The target was a glutaredoxin family protein from Pseudomonadota. Its site combined a charged helical stretch with a neighboring, partly hydrophobic strand.

Target sequence: MHTLTLYHRAGCHLCDDMLQELERMGPDVGFVISRVDIDADPALARRFNEKIPVLALGEDIICCHRLDERVLRQALSDG

Starting antibody Fv: VH: EVKLEESGGGLVQPGGSMKLSCAASGFSISKYEMDWVRQSPEKGLEWVAEIMKLIGSDAIHYAESVKGRFTVSRDDSKSSVYLQMNSLRAEDTGIYYCSGNNLKYWGQGTLVTVSA VL: QVVLTQSPGIMSASPGEKVTITCSASSSRGAMYWFQQKPGTSPKLWIYSNSKLASGVPARFRGSGSGTSYSLTISRMEAEDAATYYCQQGYYEDYTFGGGTKLEIK

Modelled complex:
Amino acid sequence: MHTLTLYHRAGCHLCDDMLQELERMGPDVGFVISRVDIDADPALARRFNEKIPVLALGEDIICCHRLDERVLRQALSDG
Amino acid sequence: EVKLEESGGGLVQPGGSMKLSCAASGFSISKYEMDWVRQSPEKGLEWVAEIMKLIGSDAIHYAESVKGRFTVSRDDSKSSVYLQMNSLRAEDTGIYYCSGNNLKYWGQGTLVTVSA
Amino acid sequence: QVVLTQSPGIMSASPGEKVTITCSASSSRGAMYWFQQKPGTSPKLWIYSNSKLASGVPARFRGSGSGTSYSLTISRMEAEDAATYYCQQGYYEDYTFGGGTKLEIK
């Protein structure tokens, strides 16, 4: 079971879309989502402002803006 | 303390090539977006390229004015970012800055002069 | 690509005078950033996310605006504020700087 971090912001349409796509993949893929609002931390807001949504596994970034499902599945398989 | 240091600039003829280097210390280039930005009296500040590490790849983007001629790359083991510039034109003349963490950190710049 | 138009291109202000520099975007996109640059030095991040001051920036600076209209204001001009100010906006691969406003002290 892997924990994915979704960096997001309130009112972010692309963020909502990515979350919806992740939820559609379902529990069989083997992850849980930890959502982090970047505006709660000035360092995160600076780092990710125009990059959100950012999907990460630990410190490694999987994708930005749009879900790359193929890369996500490969990252989870390799771990 | 974060430090970025550009090198490799100089005089080059139109149509020539040049490779710029940016050595970073005080932060990890593998965790943050890195950019090249250039500056000239005529155009002011102009973003050139970005590179950001992804799992299994890099996300790389270029300004339209340099696509197909410039290549950005990095070497995490050397904590360095590079800009390979080919088919150089007079309008590529300027000071080239390396910048990191969404334009928060800046080097001192290296001058590129493209002149016959 | 977004075009950022700064106004004025150059201006002078006396110490203590209020200064306003504007940046107009050709379309509504992400947050506006401002950079200060003095001759012979690299740009410094000055204001981020429209209105937040970067570390070490004096409280007399203010950023404001939304949509396509943004401004940088200095409530009381100081000699050290003489510099060129650039607005910058980035949205996914589309990074653009304004042409700059050169601010001189009278």

The prefixes H: and L: mark the binder's heavy and light chains, each numbered sequentially; unprefixed residues are the target's. Nothing was measured, and every structure and effect on binding came from computation.

## Variant 1

H:Glu50→Thr and H:Leu54→Phe altered two CDR-H2 residues, one salt-bridged to Lys51 and the other resting against Ile61. In silico, affinity fell far below that of the starting design, which remained the working design. No reliable complex emerged, so the lost charge and the added bulk were both possible causes.

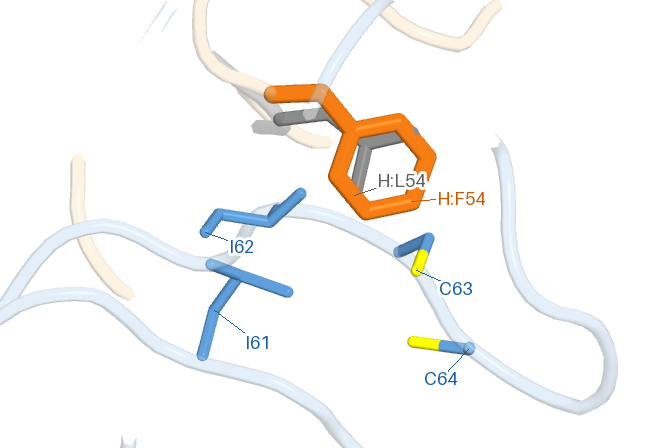
H:Leu54→Phe beside Ile61, Ile62 and Cys64, with the old side chain gray, the new one orange and target residues blue. Here and below, any dashes link polar atoms that lie close in one sampled model; the text follows the consensus of the predictions, so the two can differ.

## Variant 2

H:Lys31→Arg changed a CDR-H1 residue whose backbone hydrogen-bonded to Arg47, and H:Asn101→Asp a CDR-H3 residue that grazed Arg46 and Arg47. With these, the binder was predicted to bind far more avidly, and it became the working design. H:Arg31 kept the backbone bond and added salt bridges to Glu59 and Asp60, while H:Asp101 gained a salt bridge and a backbone bond to Arg46. Charge complementarity probably helped, though neither substitution was tested alone.

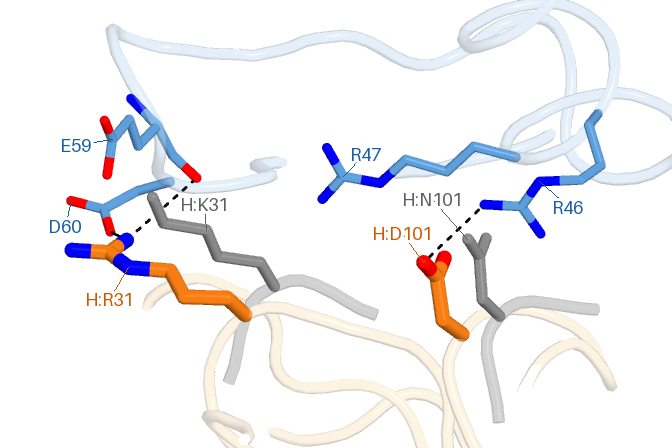
H:Lys31→Arg and H:Asn101→Asp with Arg46, Arg47, Glu59 and Asp60.

## Variant 3

H:Asp101→Tyr replaced the new partner of Arg46, and L:Glu93→Gly a CDR-L3 residue that brushed His65. The pair was computed to be strongly unfavorable and was dropped. The complex could not be modelled with confidence; an aromatic ring may have crowded CDR-H3, or glycine may have loosened CDR-L3.

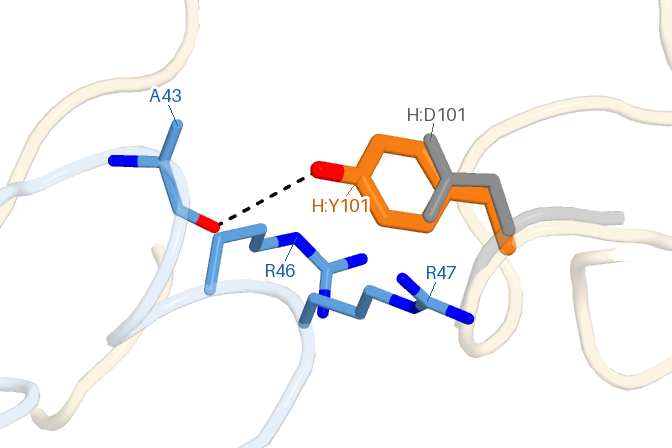
H:Asp101→Tyr with Ala43, Arg46 and Arg47.

## Variant 4

H:Asn102→Ser shortened a CDR-H3 side chain hydrogen-bonded to Glu50 and the backbones of Arg46 and Arg47. L:Ala31→Tyr enlarged a CDR-L1 residue that scarcely reached Asn49. Predicted binding was about as tight as before, and neither was kept. H:Ser102 made only a backbone bond to Arg46, whereas L:Tyr31 hydrogen-bonded to Asp39 and lay against Ala45. Gains and losses may have cancelled.

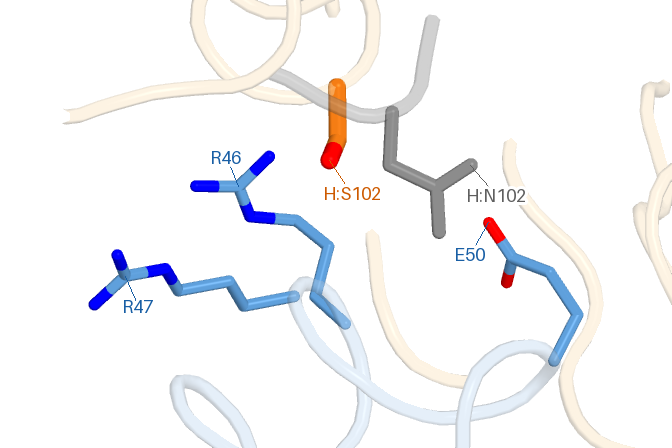
H:Asn102→Ser with Arg46, Arg47 and Glu50.

## Variant 5

L:Gly30→Arg, at a CDR-L1 position without steady target contact, accompanied L:Ala31→Tyr near Asn49. In the calculation, the pair appeared to boost binding, and both entered the working design. The tyrosine hydrogen-bonded to Asp39 and covered Ala45 and Asn49, while L:Arg30 leaned on Arg9 despite their like charges. L:Ser49 gained a bond to the Pro42 backbone, and H:Asn102 lost its bond to Glu50. Broader light-chain contact plausibly outweighed the costs.

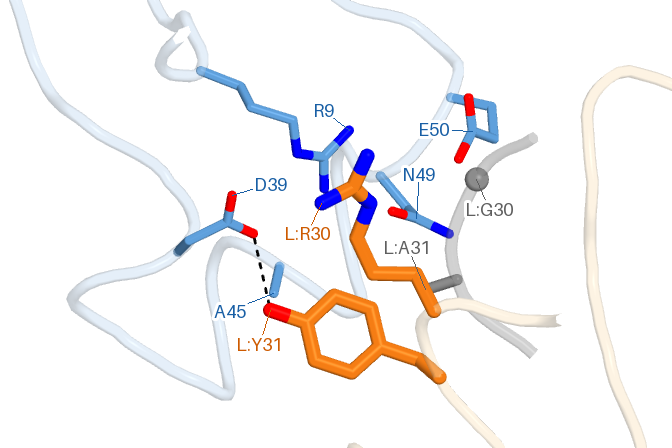
L:Gly30→Arg and L:Ala31→Tyr with Arg9, Asp39, Ala45 and Asn49.

## Variant 6

H:Lys104→Glu reversed a positive CDR-H3 charge lying against Arg46, and L:Tyr91→Ser removed a CDR-L3 ring from Glu50. Modelled affinity was on par with the working design, which stood. H:Glu104 paired with Arg46, L:Ser91 hydrogen-bonded to Glu50 and Lys51, and L:Arg29 formed a salt bridge to Glu50. However, Lys51 lost its bonds to H:Glu50 and L:Tyr95, perhaps offsetting these gains.

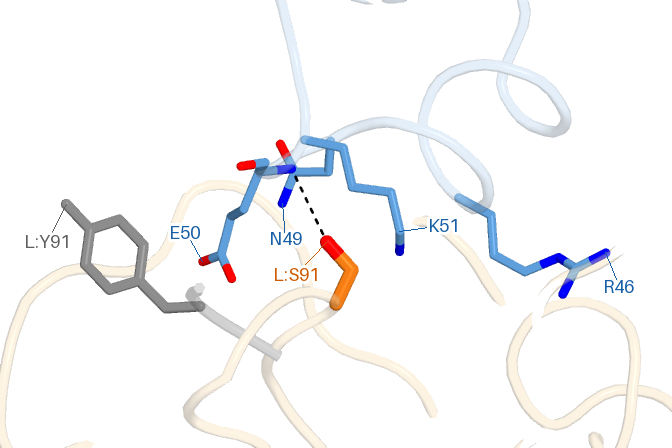
L:Tyr91→Ser with Asn49, Glu50 and Lys51, the old binder overlaid on the new pose.

## Variant 7

H:Asn102→Ala removed an amide that touched Arg47 and bonded to its backbone, while H:Lys104→Glu again changed the neighbor of Arg46. The binder was expected to bind less avidly, and the pair was set aside. H:Glu104 formed its salt bridge, and H:Ala102 contacted Arg46 but no longer Arg47. Since serine had been tolerated in another pairing, losing polarity at H:102 was a possible cause.

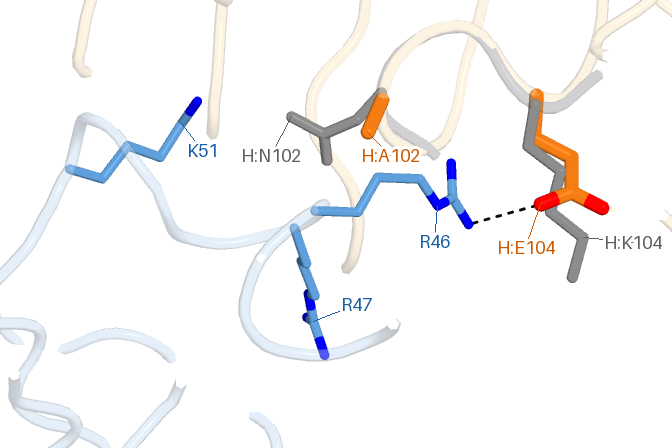
H:Asn102→Ala and H:Lys104→Glu with Arg46, Arg47 and Lys51.

## Variant 8

H:Lys104→Glu, beside Arg46, was next combined with L:Lys52→Tyr, at a CDR-L2 position touching Pro42. The combination was neutral for predicted binding and was not adopted. The tyrosine kept the proline contact, and the glutamate again bridged to Arg46. That bridge may have done little more than repay the cost of stripping water from its charges.

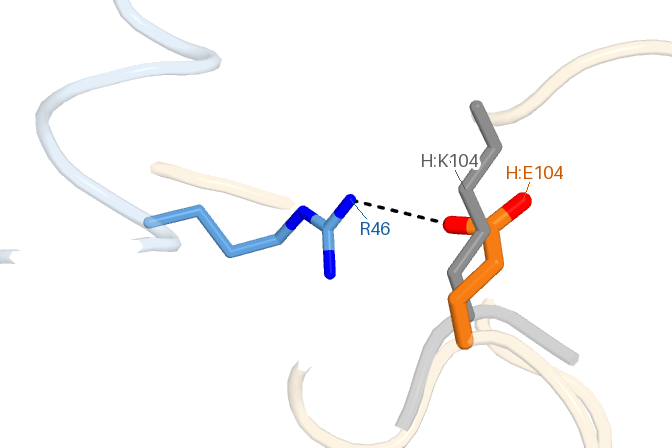
H:Lys104→Glu with Arg46.

## Variant 9

L:Lys52→Tyr and L:Tyr91→Ser together changed the residues lying against Pro42 and Glu50, respectively. By prediction, they left the binder holding the target more tightly, and both joined the working design. L:Tyr52 stayed on Pro42, and the L:Ser91 backbone bonded to Glu50 and Lys51. Glu50 also gained L:Arg29 and L:Tyr92 as partners, although Lys51 lost its bond to L:Tyr95. The smaller serine may have let CDR-L3 settle closer. Each substitution had been neutral alongside H:Lys104→Glu, so neither could take sole credit.

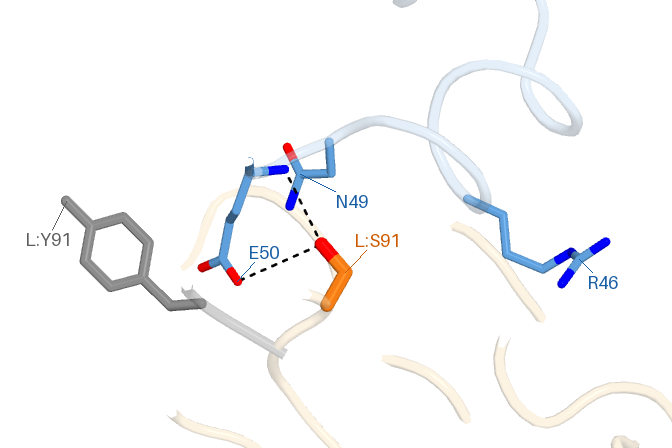
L:Tyr91→Ser with Arg46, Asn49 and Glu50, the old binder overlaid on the new pose.

## Variant 10

H:Arg31→Lys reverted the residue bridging to Glu59, and L:Tyr33→Asp replaced a CDR-L1 ring resting on Arg46. In the calculation, the pair appeared neutral, leaving the working design unchanged. Lysine preserved the Glu59 bridge. L:Asp33 gained a salt bridge to Arg46 as H:Asp101 lost its own, suggesting that the arginine had merely exchanged partners.

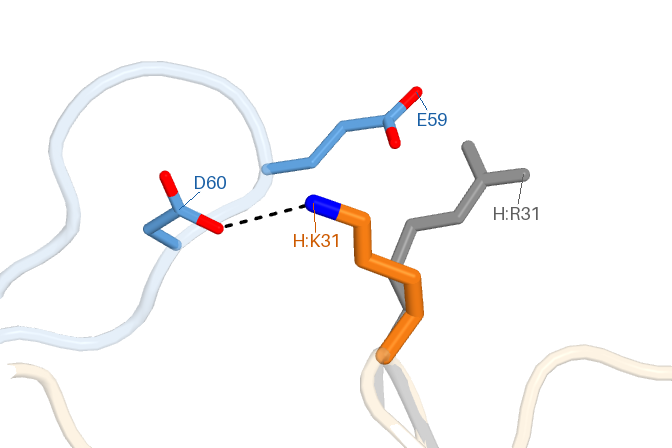
H:Arg31→Lys with Glu59 and Asp60.

## Variant 11

L:Tyr48→Glu changed a framework residue touching Pro42 and Arg46, and L:Tyr92→Val a CDR-L3 residue contacting Glu50 and His65. In silico, affinity roughly matched the working design, which was retained. L:Glu48 bridged to Arg46 and L:Val92 lay against Glu50 and Lys51, but L:Ser49 released Pro42. The new contacts apparently only replaced those lost.

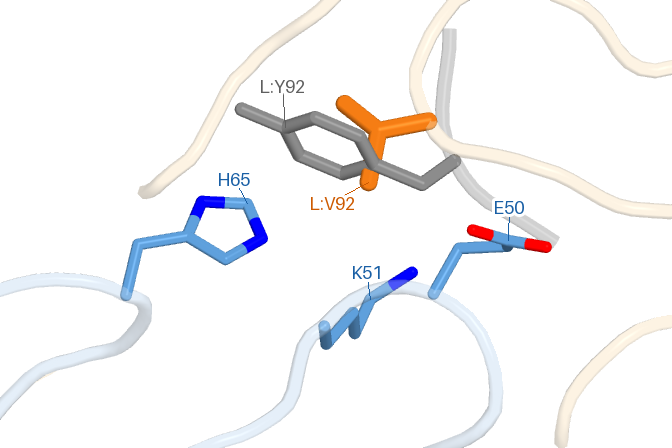
L:Tyr92→Val with Glu50, Lys51 and His65.

## Variant 12

H:Lys104→Arg kept a positive charge beside Arg46, while L:Ser49→Arg enlarged the CDR-L2 residue bonded to the Pro42 backbone. The binder was predicted to bind far less avidly, and both were discarded. H:Arg104 made the same contacts as lysine, but L:Arg49 lost Pro42 and only skimmed Asp39 and Ala45. H:Asp101 and H:Asn102 also lost their backbone bonds to Arg46. A long side chain at L:49 may have displaced the interface, though its effect was not isolated.

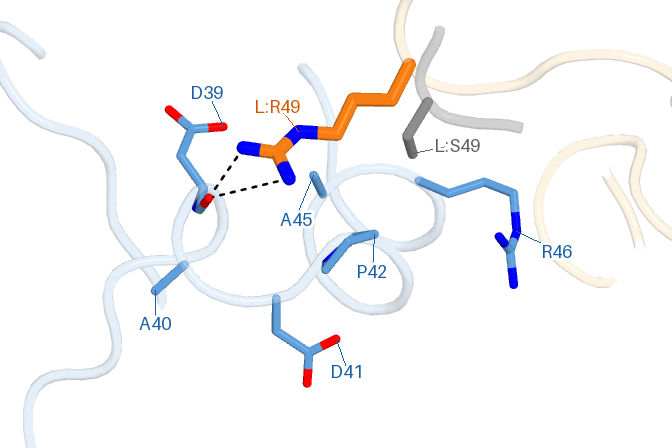
L:Ser49→Arg with Asp39, Pro42, Ala45 and Arg46.

## Variant 13

H:Tyr32→Gly removed a CDR-H1 ring from Arg47, and L:Tyr52→Thr removed another from Pro42. The pair was computed to be neutral and was not carried forward. Threonine still touched Pro42, but glycine hardly reached Arg47, and H:Arg31 let go of Arg47 and Glu59. The contacts did not explain why these losses cost so little.

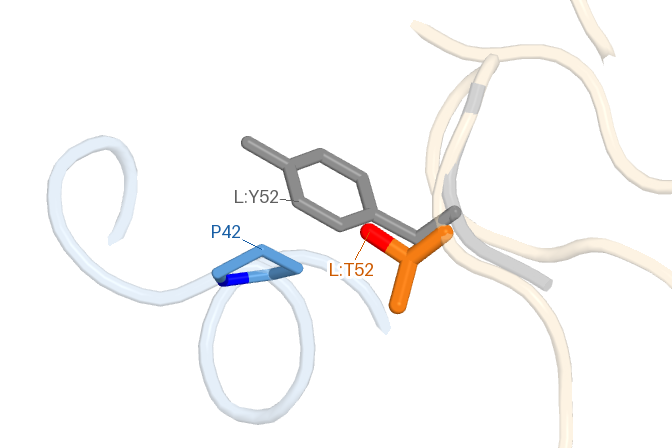
L:Tyr52→Thr with Pro42.

## Variant 14

H:Asp101→His and L:Tyr33→Met changed two partners of Arg46, one ionic and one aromatic. Modelled binding remained about as tight, and the working design stood. Histidine kept the backbone bond without the salt bridge, and methionine maintained the packing. H:Glu33 gained a bridge to Arg47, which may have compensated.

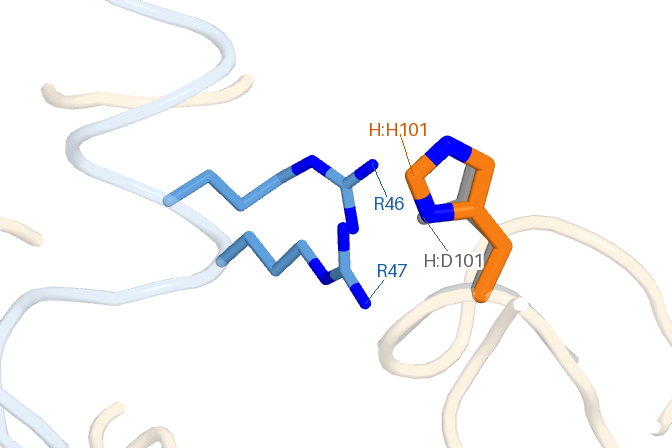
H:Asp101→His with Arg46 and Arg47.

## Variant 15

L:Ser49→Thr added a methyl group at the Pro42 contact, and L:Tyr92→Asp replaced the ring against Glu50 and His65. The computed effect appeared neutral, and neither was kept. Threonine preserved the bond to the Pro42 backbone. L:Asp92 bridged to Lys51, while Glu50 lost its bridge to L:Arg29 and its bond to the L:Ser91 backbone, probably an even trade.

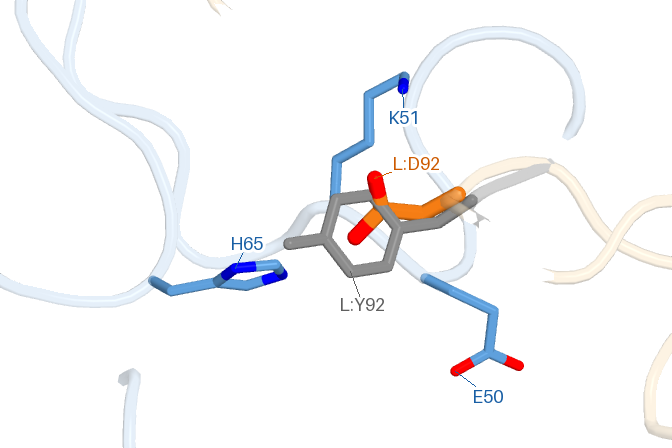
L:Tyr92→Asp with Glu50, Lys51 and His65.

## The resulting design

The best design was variant 9, predicted to bind far better than the start. It carried H:Lys31→Arg, H:Asn101→Asp, L:Gly30→Arg, L:Ala31→Tyr, L:Lys52→Tyr and L:Tyr91→Ser.

Final sequence: VH: EVKLEESGGGLVQPGGSMKLSCAASGFSISRYEMDWVRQSPEKGLEWVAEIMKLIGSDAIHYAESVKGRFTVSRDDSKSSVYLQMNSLRAEDTGIYYCSGDNLKYWGQGTLVTVSA VL: QVVLTQSPGIMSASPGEKVTITCSASSSRRYMYWFQQKPGTSPKLWIYSNSYLASGVPARFRGSGSGTSYSLTISRMEAEDAATYYCQQGSYEDYTFGGGTKLEIK

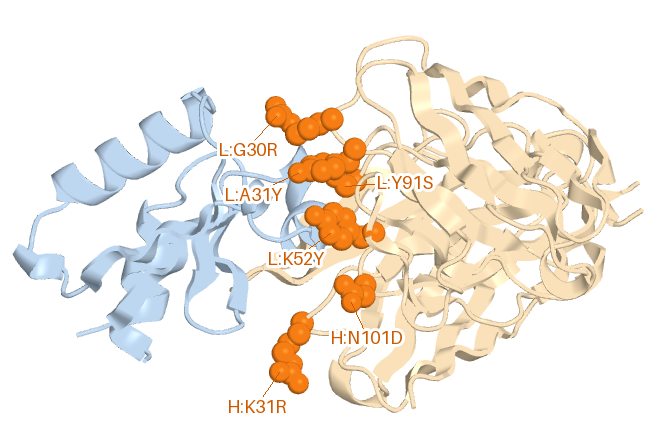
The whole final complex, with the target pale blue, the binder pale orange and side chains differing from the start as orange spheres.

The predictions favored a binder that engaged both strand and helix. Nonpolar H:Met52, H:Leu54 and H:Ile55 covered Ile61, with H:Ile55 also pairing backbone to backbone. On the helix, H:101 and H:102 held Arg46 through their backbones. Aspartate at H:101 and asparagine at H:102 suited this surface, with histidine and serine tolerated in their respective places. Either arginine or lysine at H:31 complemented Glu59, although that contact was dispensable in one variant.

In the light chain, the predictions favored arginine at L:30 together with tyrosine at L:31, reaching Arg9, Asp39 and Ala45. They also favored a small hydroxyl side chain at L:49 against Pro42, and serine at L:91 near Glu50 combined with tyrosine at L:52. Positions L:33, L:52 and L:92 accepted varied chemistry.

The changes to avoid, each seen only within a pair, were bulky replacements at L:49, H:54 or H:101, alanine at H:102, and removal of the acids at H:50 or L:93. Once Arg46 had one acidic partner, offering it another brought no predicted gain.